The binder covered an acidic stretch of helix and several neighboring loops on a methyltransferase from an Acidobacteriota bacterium. It was a nanobody, numbered here sequentially, like the target. Every structure and binding outcome was a prediction, with no experiment behind it.

Target: MNEKNGFTTPIRDLKIEAVLSRLHAAADAQEEEAELAARPSNLKNTQWGPDFLKDKMIPIHREQGAFLYLLARSIRAKTIIEFGTSHGLSTIYLAAAIRDNGTGGQVIGTEFVAEKMAHAQRNLEQSGLARFARIREGDARQTLRDLPDGIDMCLMDGFPPYSLEVFRLIAPRLRKGAIVVVDGTETLREPQADFLAYLTDPANGFRYTELSIGDGTGLAVKDA

Starting nanobody: QVKLQESGGGLVQPGGSLRLSCASSVPVSNLYYMGWYRQAPGKQRELVAGIRNRRRIRYADSVKGRFTISRDDAKNTVFLQMNSLTTEDTAVYYCNAIEIGVDSMTRYWGQGTQVTVSS

Computed backbone of the complex, before any changes:
């Protein structure tokens, strides 16, 4: 297993890898802080609401990032949709693939929180990838209503209870053979169970499987 | 509702070992997080060891090298192997889990199991 600070990727770009290393380390530190801060003063169960989740980073793992990059490269993706830009970690992997494909395309991301979007833009600039991504600010259920046709790939990595509604906006714009990647199929299954059921229902035109990488990764191809 | 049941606590001499078990009423593979926390009299509950999914394990500095957390998905159980125990390890040990639901994150705690390290 790779150490946190001994970070290499299939991208093999030192500027990009420096930014990715910092972002992965920040995510690891956030997780540690949350574990250390778990403090019921009594023994009662604790529940968080969706506003708590919207303010927290649940990032992809390093191996998922490498997977996303190589997948986007393998299909020579031109247009990629990302639900859940956050601080731009997965966005950087996808934008690097767009750059290296040389297709003249872009990642279209979305982020509800203006401060997170601003961080994502800065991270893209620091990695030299800003021209390969466009992040739409706001609720993806609104900001993704105007999409190009022929989308090659989408990453579903946002607030899981919104996933099906958001995906219904994206699905009509996917080209035949487009790839759908879903994060959190193991640890975030319940909050997106309706979306996962949608992808597995043969009437909806996808071929779907799950991979044991990261927090569980769903992979689908639009069959028709 | 996730139910967590700890077992394996007891009285042990300094330098001894104990193995704690935490059985879950739901598949542990579907839980976002499981961990062991402990609370000594007069102190706040503190992290001992945590495991997130199958791949991320963290230990408190005070137990590194002596304690091992592990997960058995087939048994829906998380274990804490405690070696080289000292009197400072005396505490009630609590199992903890996080389940992420449709619009909330719920933390569950077990009832606790007493570990007493004394001559």
């Amino acid at each position: 297993m790779n150490e946190k600070n001994g970070f290499t990727t299939p991208i093999r770009d030192l500027k990009i890898e420096a930014v990715l290393s910092r972002l992965h380390a920040a995510a690891d530190a956030q997780e540690e802080e949350a574990e250390l801060a778990a403090r019921p003063s009594n023994l009662k169960n604790t529940q968080w609401g969706p506003d708590f989740l919207k303010d927290k980073m649940i990032p992809i793992h390093r191996e998922q990032g490498a997977f996303l990059y190589l997948l986007a490269r393998s299909i020579r993706a031109k247009t990629i949709i990302e639900f859940g830009t956050s601080h731009g970690l997965s966005t950087i992997y996808l934008a690097a693939a767009i750059r290296d494909n040389g297709t003249g395309g872009q990642v279209i991301g979305t982020e509800f929180v203006a401060e997170k979007m601003a961080h994502a833009q800065r991270n893209l600039e620091q990695s030299g990838l800003a021209r390969f991504a466009r992040i739409r600010e706001g609720d993806a259920r609104q900001t993704l209503r105007d999409l190009p046709d022929g989308i090659d790939m989408c990453l579903m990595d946002g607030f899981p209870p919104y996933s099906l509604e958001v995906f219904r906006l994206i699905a009509p714009r996917l080209r035949k053979g487009a790839i759908v990647v879903v994060d959190g199929t193991e640890t975030l299954r319940e909050p997106q169970a309706d979306f996962l059921a949608y992808l597995t229902d043969p009437a909806n035109g996808f071929r779907y499987t799950e991979l044991s990488i990261g927090d569980g990764t769903g992979l689908a191809v639009k069959d028709a | 509702q996730v139910k967590l049941q700890e077992s394996g606590g007891g009285l042990v001499q300094p330098g001894g070992s104990l193995r704690l078990s935490c059985a879950s009423s739901v598949p542990v593979s579907n839980l976002y997080y499981m961990g062991w926390y402990r609370q000594a009299p007069g102190k706040q509950r503190e992290l001992v060891a945590g495991i997130r999914n199958r791949r991320r394990i963290r230990y408190a500095d005070s137990v590194k090298g002596r304690f091992t957390i592990s997960r058995d998905d087939a048994k829906n159980t998380v274990f804490l192997q405690m070696n080289s125990l000292t009197t400072e390890d005396t505490a009630v040990y609590y199992c903890n889990a996080i389940e992420i639901g449709v619009d909330s994150m719920t933390r569950y705690w077990g009832q606790g199991t007493q570990v007493t390290v004394s001559s």

Each design altered the parent, meaning the best binder so far.

## Design 1

The change was I to N at position 100, in CDR3, where isoleucine rested against the target's L188 and P191. The binder likely ranked far below the parent. No reliable pose emerged, plausibly because a polar amide suited that greasy patch poorly.

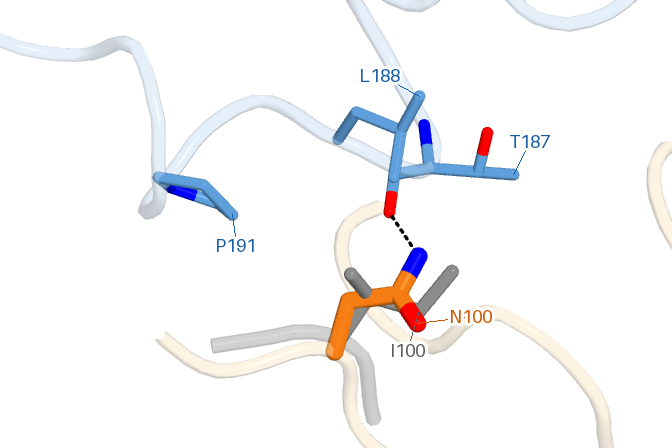
I to N at position 100 near the target's L188 and P191, with old side chains gray, new ones orange and target residues blue. Each close-up shows one of several predicted models, with close polar atoms joined by dashes; the text follows the consensus of the predictions, so the two can differ.

## Design 2

This paired R to H at position 56, which had a salt bridge to the target's E31, with M to F at 105, which grazed its T46 and W48. A much poorer binder was predicted. It could not be placed confidently; lost charge or added bulk might have been responsible.

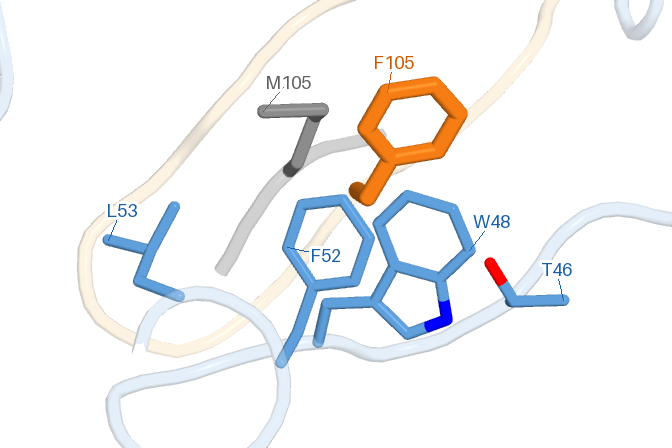
M to F at position 105 near the target's T46, W48 and F52.

## Design 3

Next came R to K at position 58, in CDR2, where arginine bridged to the target's E32 and E35. This probably loosened binding. Lysine hardly reached either glutamate, suggesting that a broad, flat side chain mattered beyond charge alone.

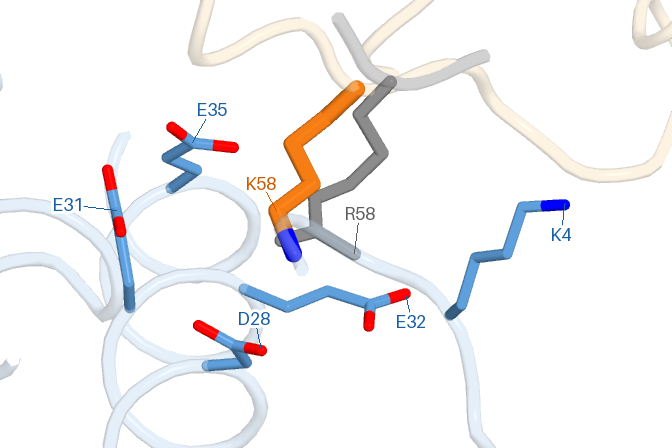
R to K at position 58 near the target's E32 and E35.

## Design 4

The changes were S to Q at position 29, which skimmed the target's E186, and I to V at 100, beside its L188 and P191. The computed verdict was reduced binding. Glutamine stayed peripheral, while valine lost P191, perhaps being too short.

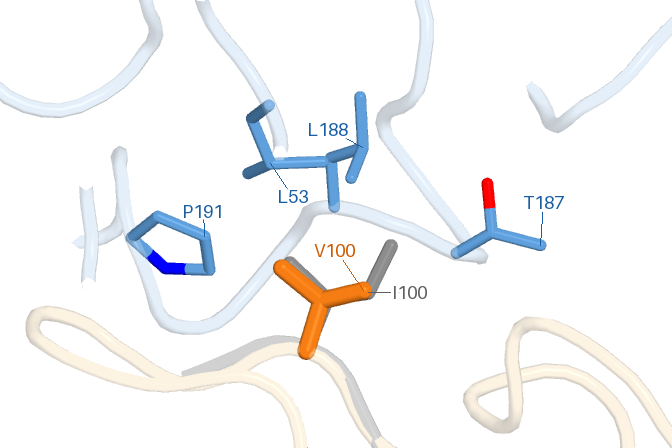
I to V at position 100 near the target's L188 and P191.

## Design 5

This combined N to G at position 30, R to N at 54, R to L at 55 and Y to F at 108. The binder's R54 had paired with the target's E186, and R55 with E63 and the backbone of S212 and G214; the others touched little or nothing. Predicted affinity fell sharply. No dependable pose remained, possibly through losing both arginines.

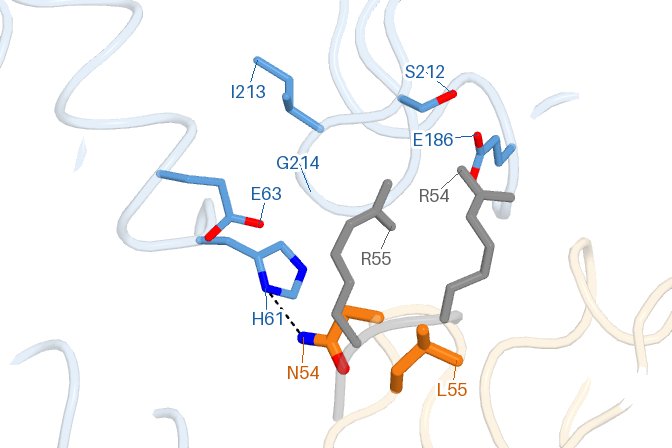
R to N at position 54 and R to L at 55 near the target's E63 and E186.

## Design 6

Here came S to T at position 29, Y to F at 33, R to Q at 55 and G to M at 101. Tyrosine had leaned on the target's E35 and arginine had bridged to E63; the others made glancing contact. The binder likely ranked far beneath the parent. Its placement was uncertain, with the lost charge one suspect among several.

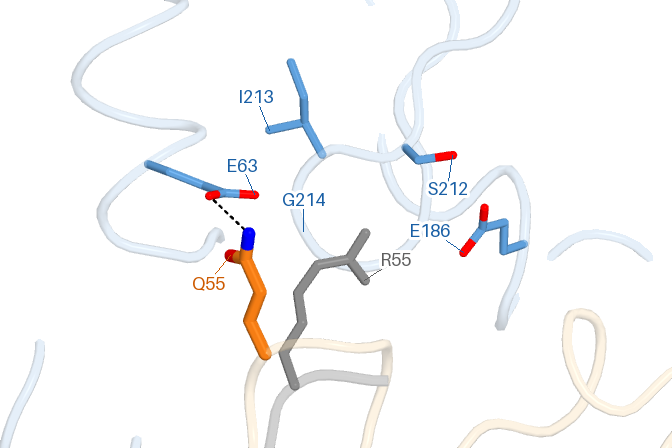
R to Q at position 55 near the target's E63, S212 and G214.

## Design 7

The changes were Y to I at position 32, R to T at 54, R to H at 55 and V to D at 102. The old residues met the target's T187, E186, E63 and, faintly, E190, respectively. The prediction was a much poorer binder, without a trustworthy pose. Removing positive charge and adding negative charge may have clashed with this acidic surface.

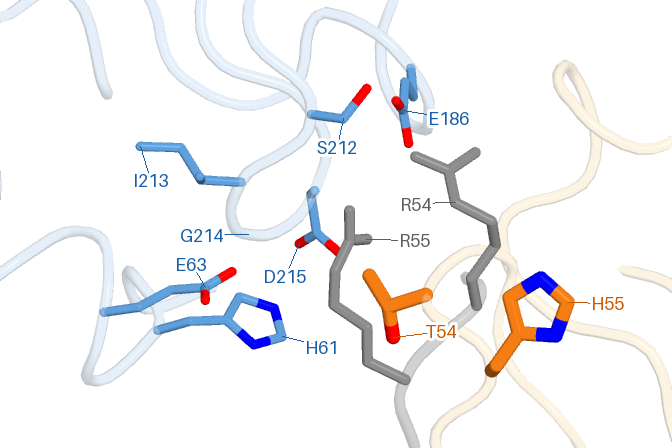
R to T at position 54 and R to H at 55, laid onto the earlier design's pose near the target's E63 and E186.

## Design 8

The lone change was N to R at position 30, in CDR1, which brushed the target's E186 and T187. It probably tightened binding, and was carried forward. Arginine still only brushed them, though elsewhere the binder's I98 met the target's L43 and its S104 hydrogen-bonded to N45. Longer-range charge attraction may have helped.

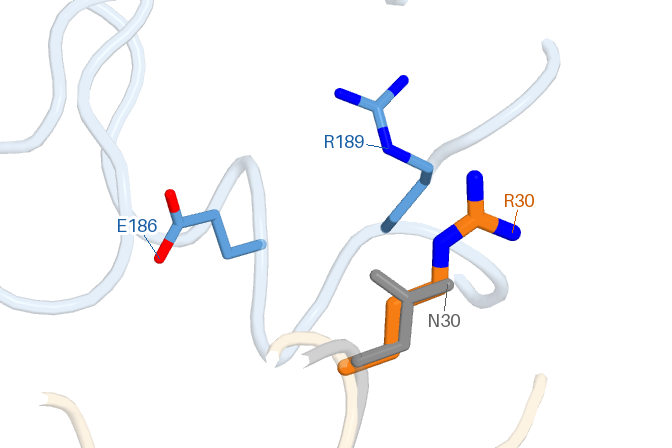
N to R at position 30 near the target's E186 and R189.

## Design 9

Next was Y to L at position 33, which lay against the target's E35. The modelled verdict was greatly reduced binding. Leucine kept that contact, but the binder lost its hold on the target's R39 and L43. The local contacts did not explain so large a drop.

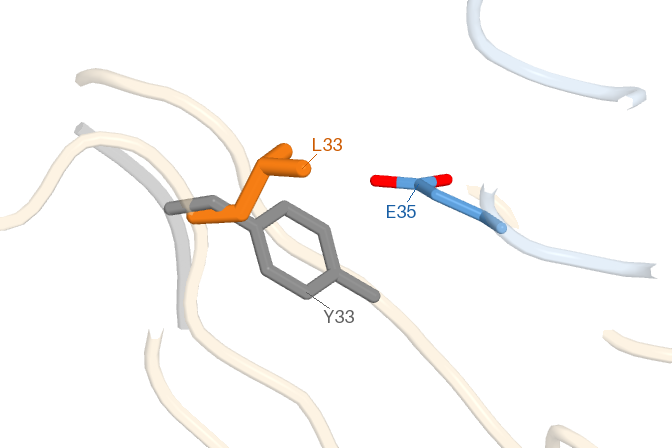
Y to L at position 33 near the target's E35.

## Design 10

This joined S to T at position 29, at the fringe of the target's E186 and T187, with E to K at 99, which had no lasting contact. Predicted affinity improved, and both were kept. Lysine formed a salt bridge with the target's E190, and the binder's R30 settled against E186 and R189. The charge reversal seemed the likelier contributor, but was never tested alone.

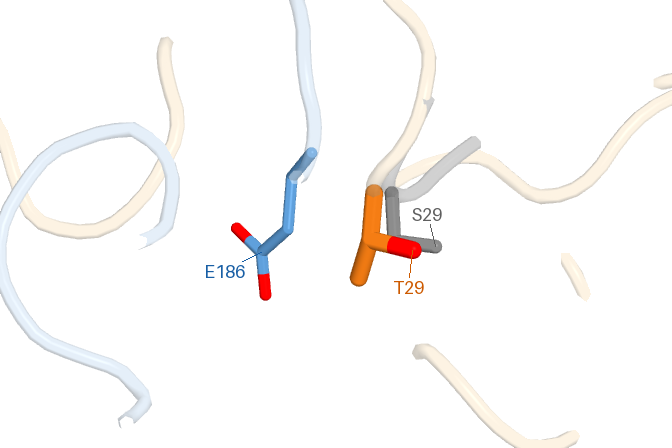
S to T at position 29 near the target's E186.

## Design 11

The changes were Y to L at position 33, I to G at 57, R to F at 58 and S to G at 104. Tyrosine had touched the target's E35, arginine D28, E32 and E35, and serine N45; isoleucine had no steady partner. The binder likely ranked far above the parent, and replaced it.

Phenylalanine spread across the target's E32, E35 and L36, perhaps covering the helix's nonpolar carbons, and the binder's Y37 gained a hydrogen bond to E35. Leucine stayed on E35, and the glycines touched little or nothing. No single change could claim the gain, and leucine's earlier cost apparently depended on context.

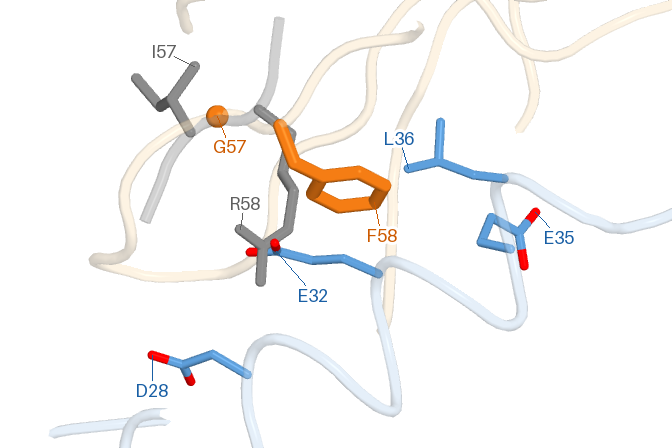
R to F at position 58 and I to G at 57 near the target's E32, E35 and L36.

## Design 12

This paired R to K at position 30, against the target's E186 and R189, with R to W at 52, which bridged to its D215. A poorer binder was predicted. Lysine made only faint contact, and tryptophan lay on the target's E31 and E32, seemingly a poor trade for a salt bridge.

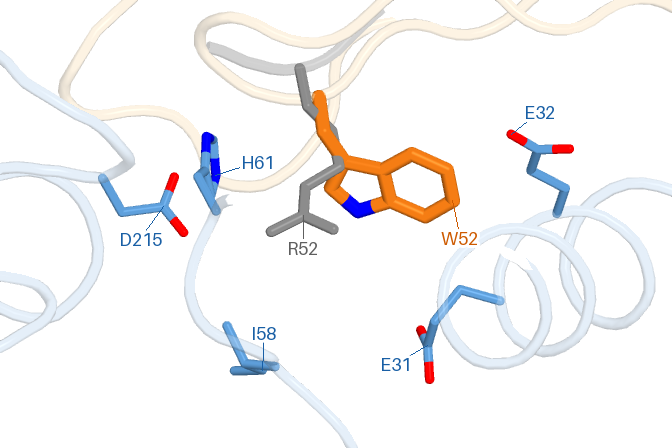
R to W at position 52 near the target's E31, E32 and D215.

## Design 13

Here came R to M at position 54, R to L at 55, I to M at 100 and T to I at 106. The arginines had bridged to the target's E186 and D28, isoleucine had touched W48, L188 and P191, and threonine N45. Binding probably weakened. Both bridges vanished, position 100 kept only L188, and 106 drew back; any of these could have mattered.

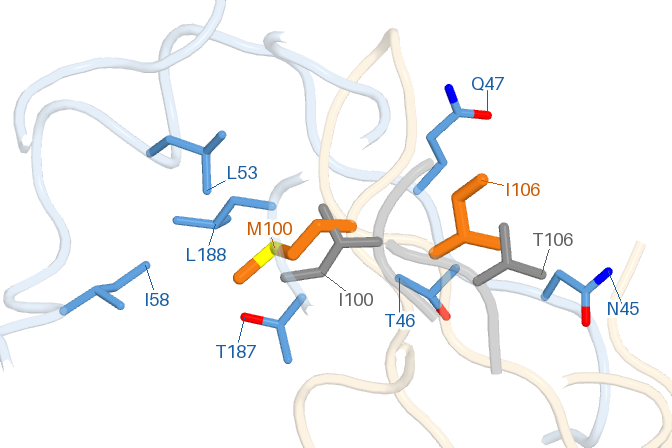
I to M at position 100 and T to I at 106 near the target's N45 and L188.

## Design 14

The changes were Y to R at position 32, which touched the target's E31 and I58, and L to S at 33, against its E35. The computed verdict was roughly unchanged binding, so the parent stayed. Arginine bridged to E31, perhaps offsetting serine's loss of contact.

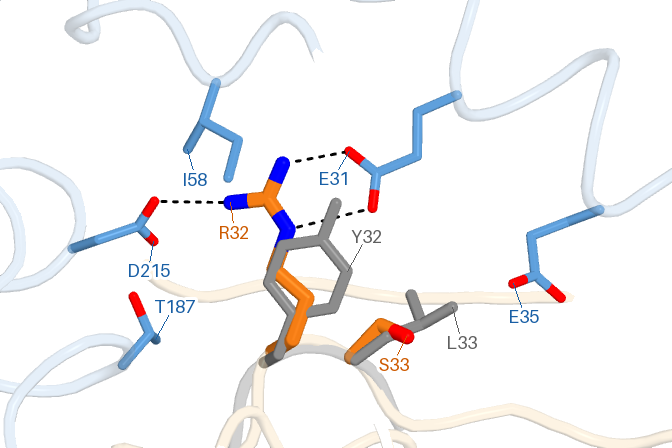
Y to R at position 32 and L to S at 33 near the target's E31 and E35.

## Design 15

This combined R to D at position 54, which held the target's E186, S212 and G214, with T to P at 106, against its N45. Predicted affinity dropped steeply, leaving no credible pose. Aspartate could have repelled E186, or proline distorted CDR3.

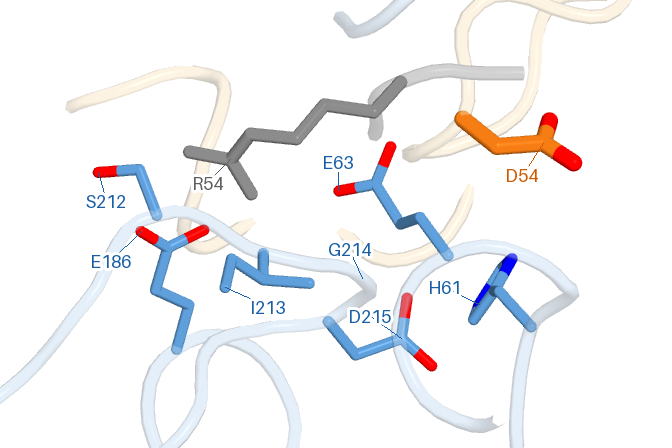
R to D at position 54 near the target's E186, S212 and G214.

## Design 16

This restored starting residues: T to S at position 29, R to N at 30, F to R at 58 and G to S at 104. Arginine had touched the target's E186 and R189, phenylalanine E32, E35 and L36, and the others little. The binder likely ranked below the parent. Position 58 regained a bridge to E35 but lost L36, and position 30 loosened, suggesting that the packing had been useful.

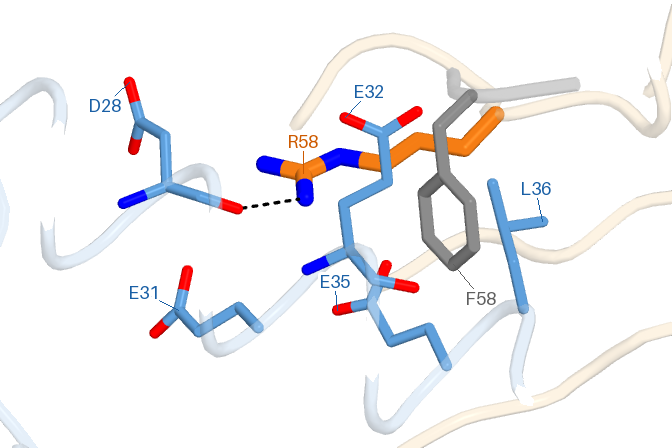
F to R at position 58 near the target's E32, E35 and L36.

## What the target wanted

Design 11 was best overall, predicted to bind far better than the start: QVKLQESGGGLVQPGGSLRLSCASSVPVTRLYLMGWYRQAPGKQRELVAGIRNRRRGFYADSVKGRFTISRDDAKNTVFLQMNSLTTEDTAVYYCNAIKIGVDGMTRYWGQGTQVTVSS

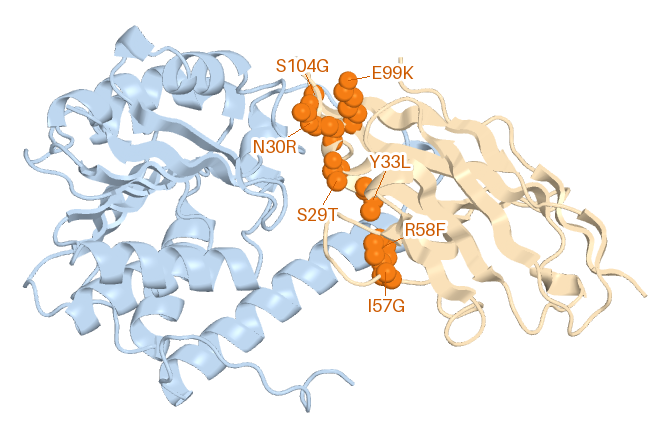
The final complex, with the target pale blue, the binder pale orange and side chains differing from the start as orange spheres.

The predictions favored positive side chains facing the target's acids: the binder's R52 at D215, R54 at E186, R55 at D28, R56 at E32, K99 at E190 and R107 at E35. Arginine also suited position 30.

They favored nonpolar packing too, with the binder's I100 on the target's W48, L188 and P191, and a flat side chain at 58, phenylalanine in the best design, across the helix. CDR3 backbone hydrogen bonds to the target's T46 and W48 and framework packing on L36 and L43 completed the interface.

They disfavored lysine at 58, polar or shorter residues at 100, and removing the arginines at 52 and 54 to 56, although most of that evidence came from combined changes. Position 33 needed judging together with its surroundings.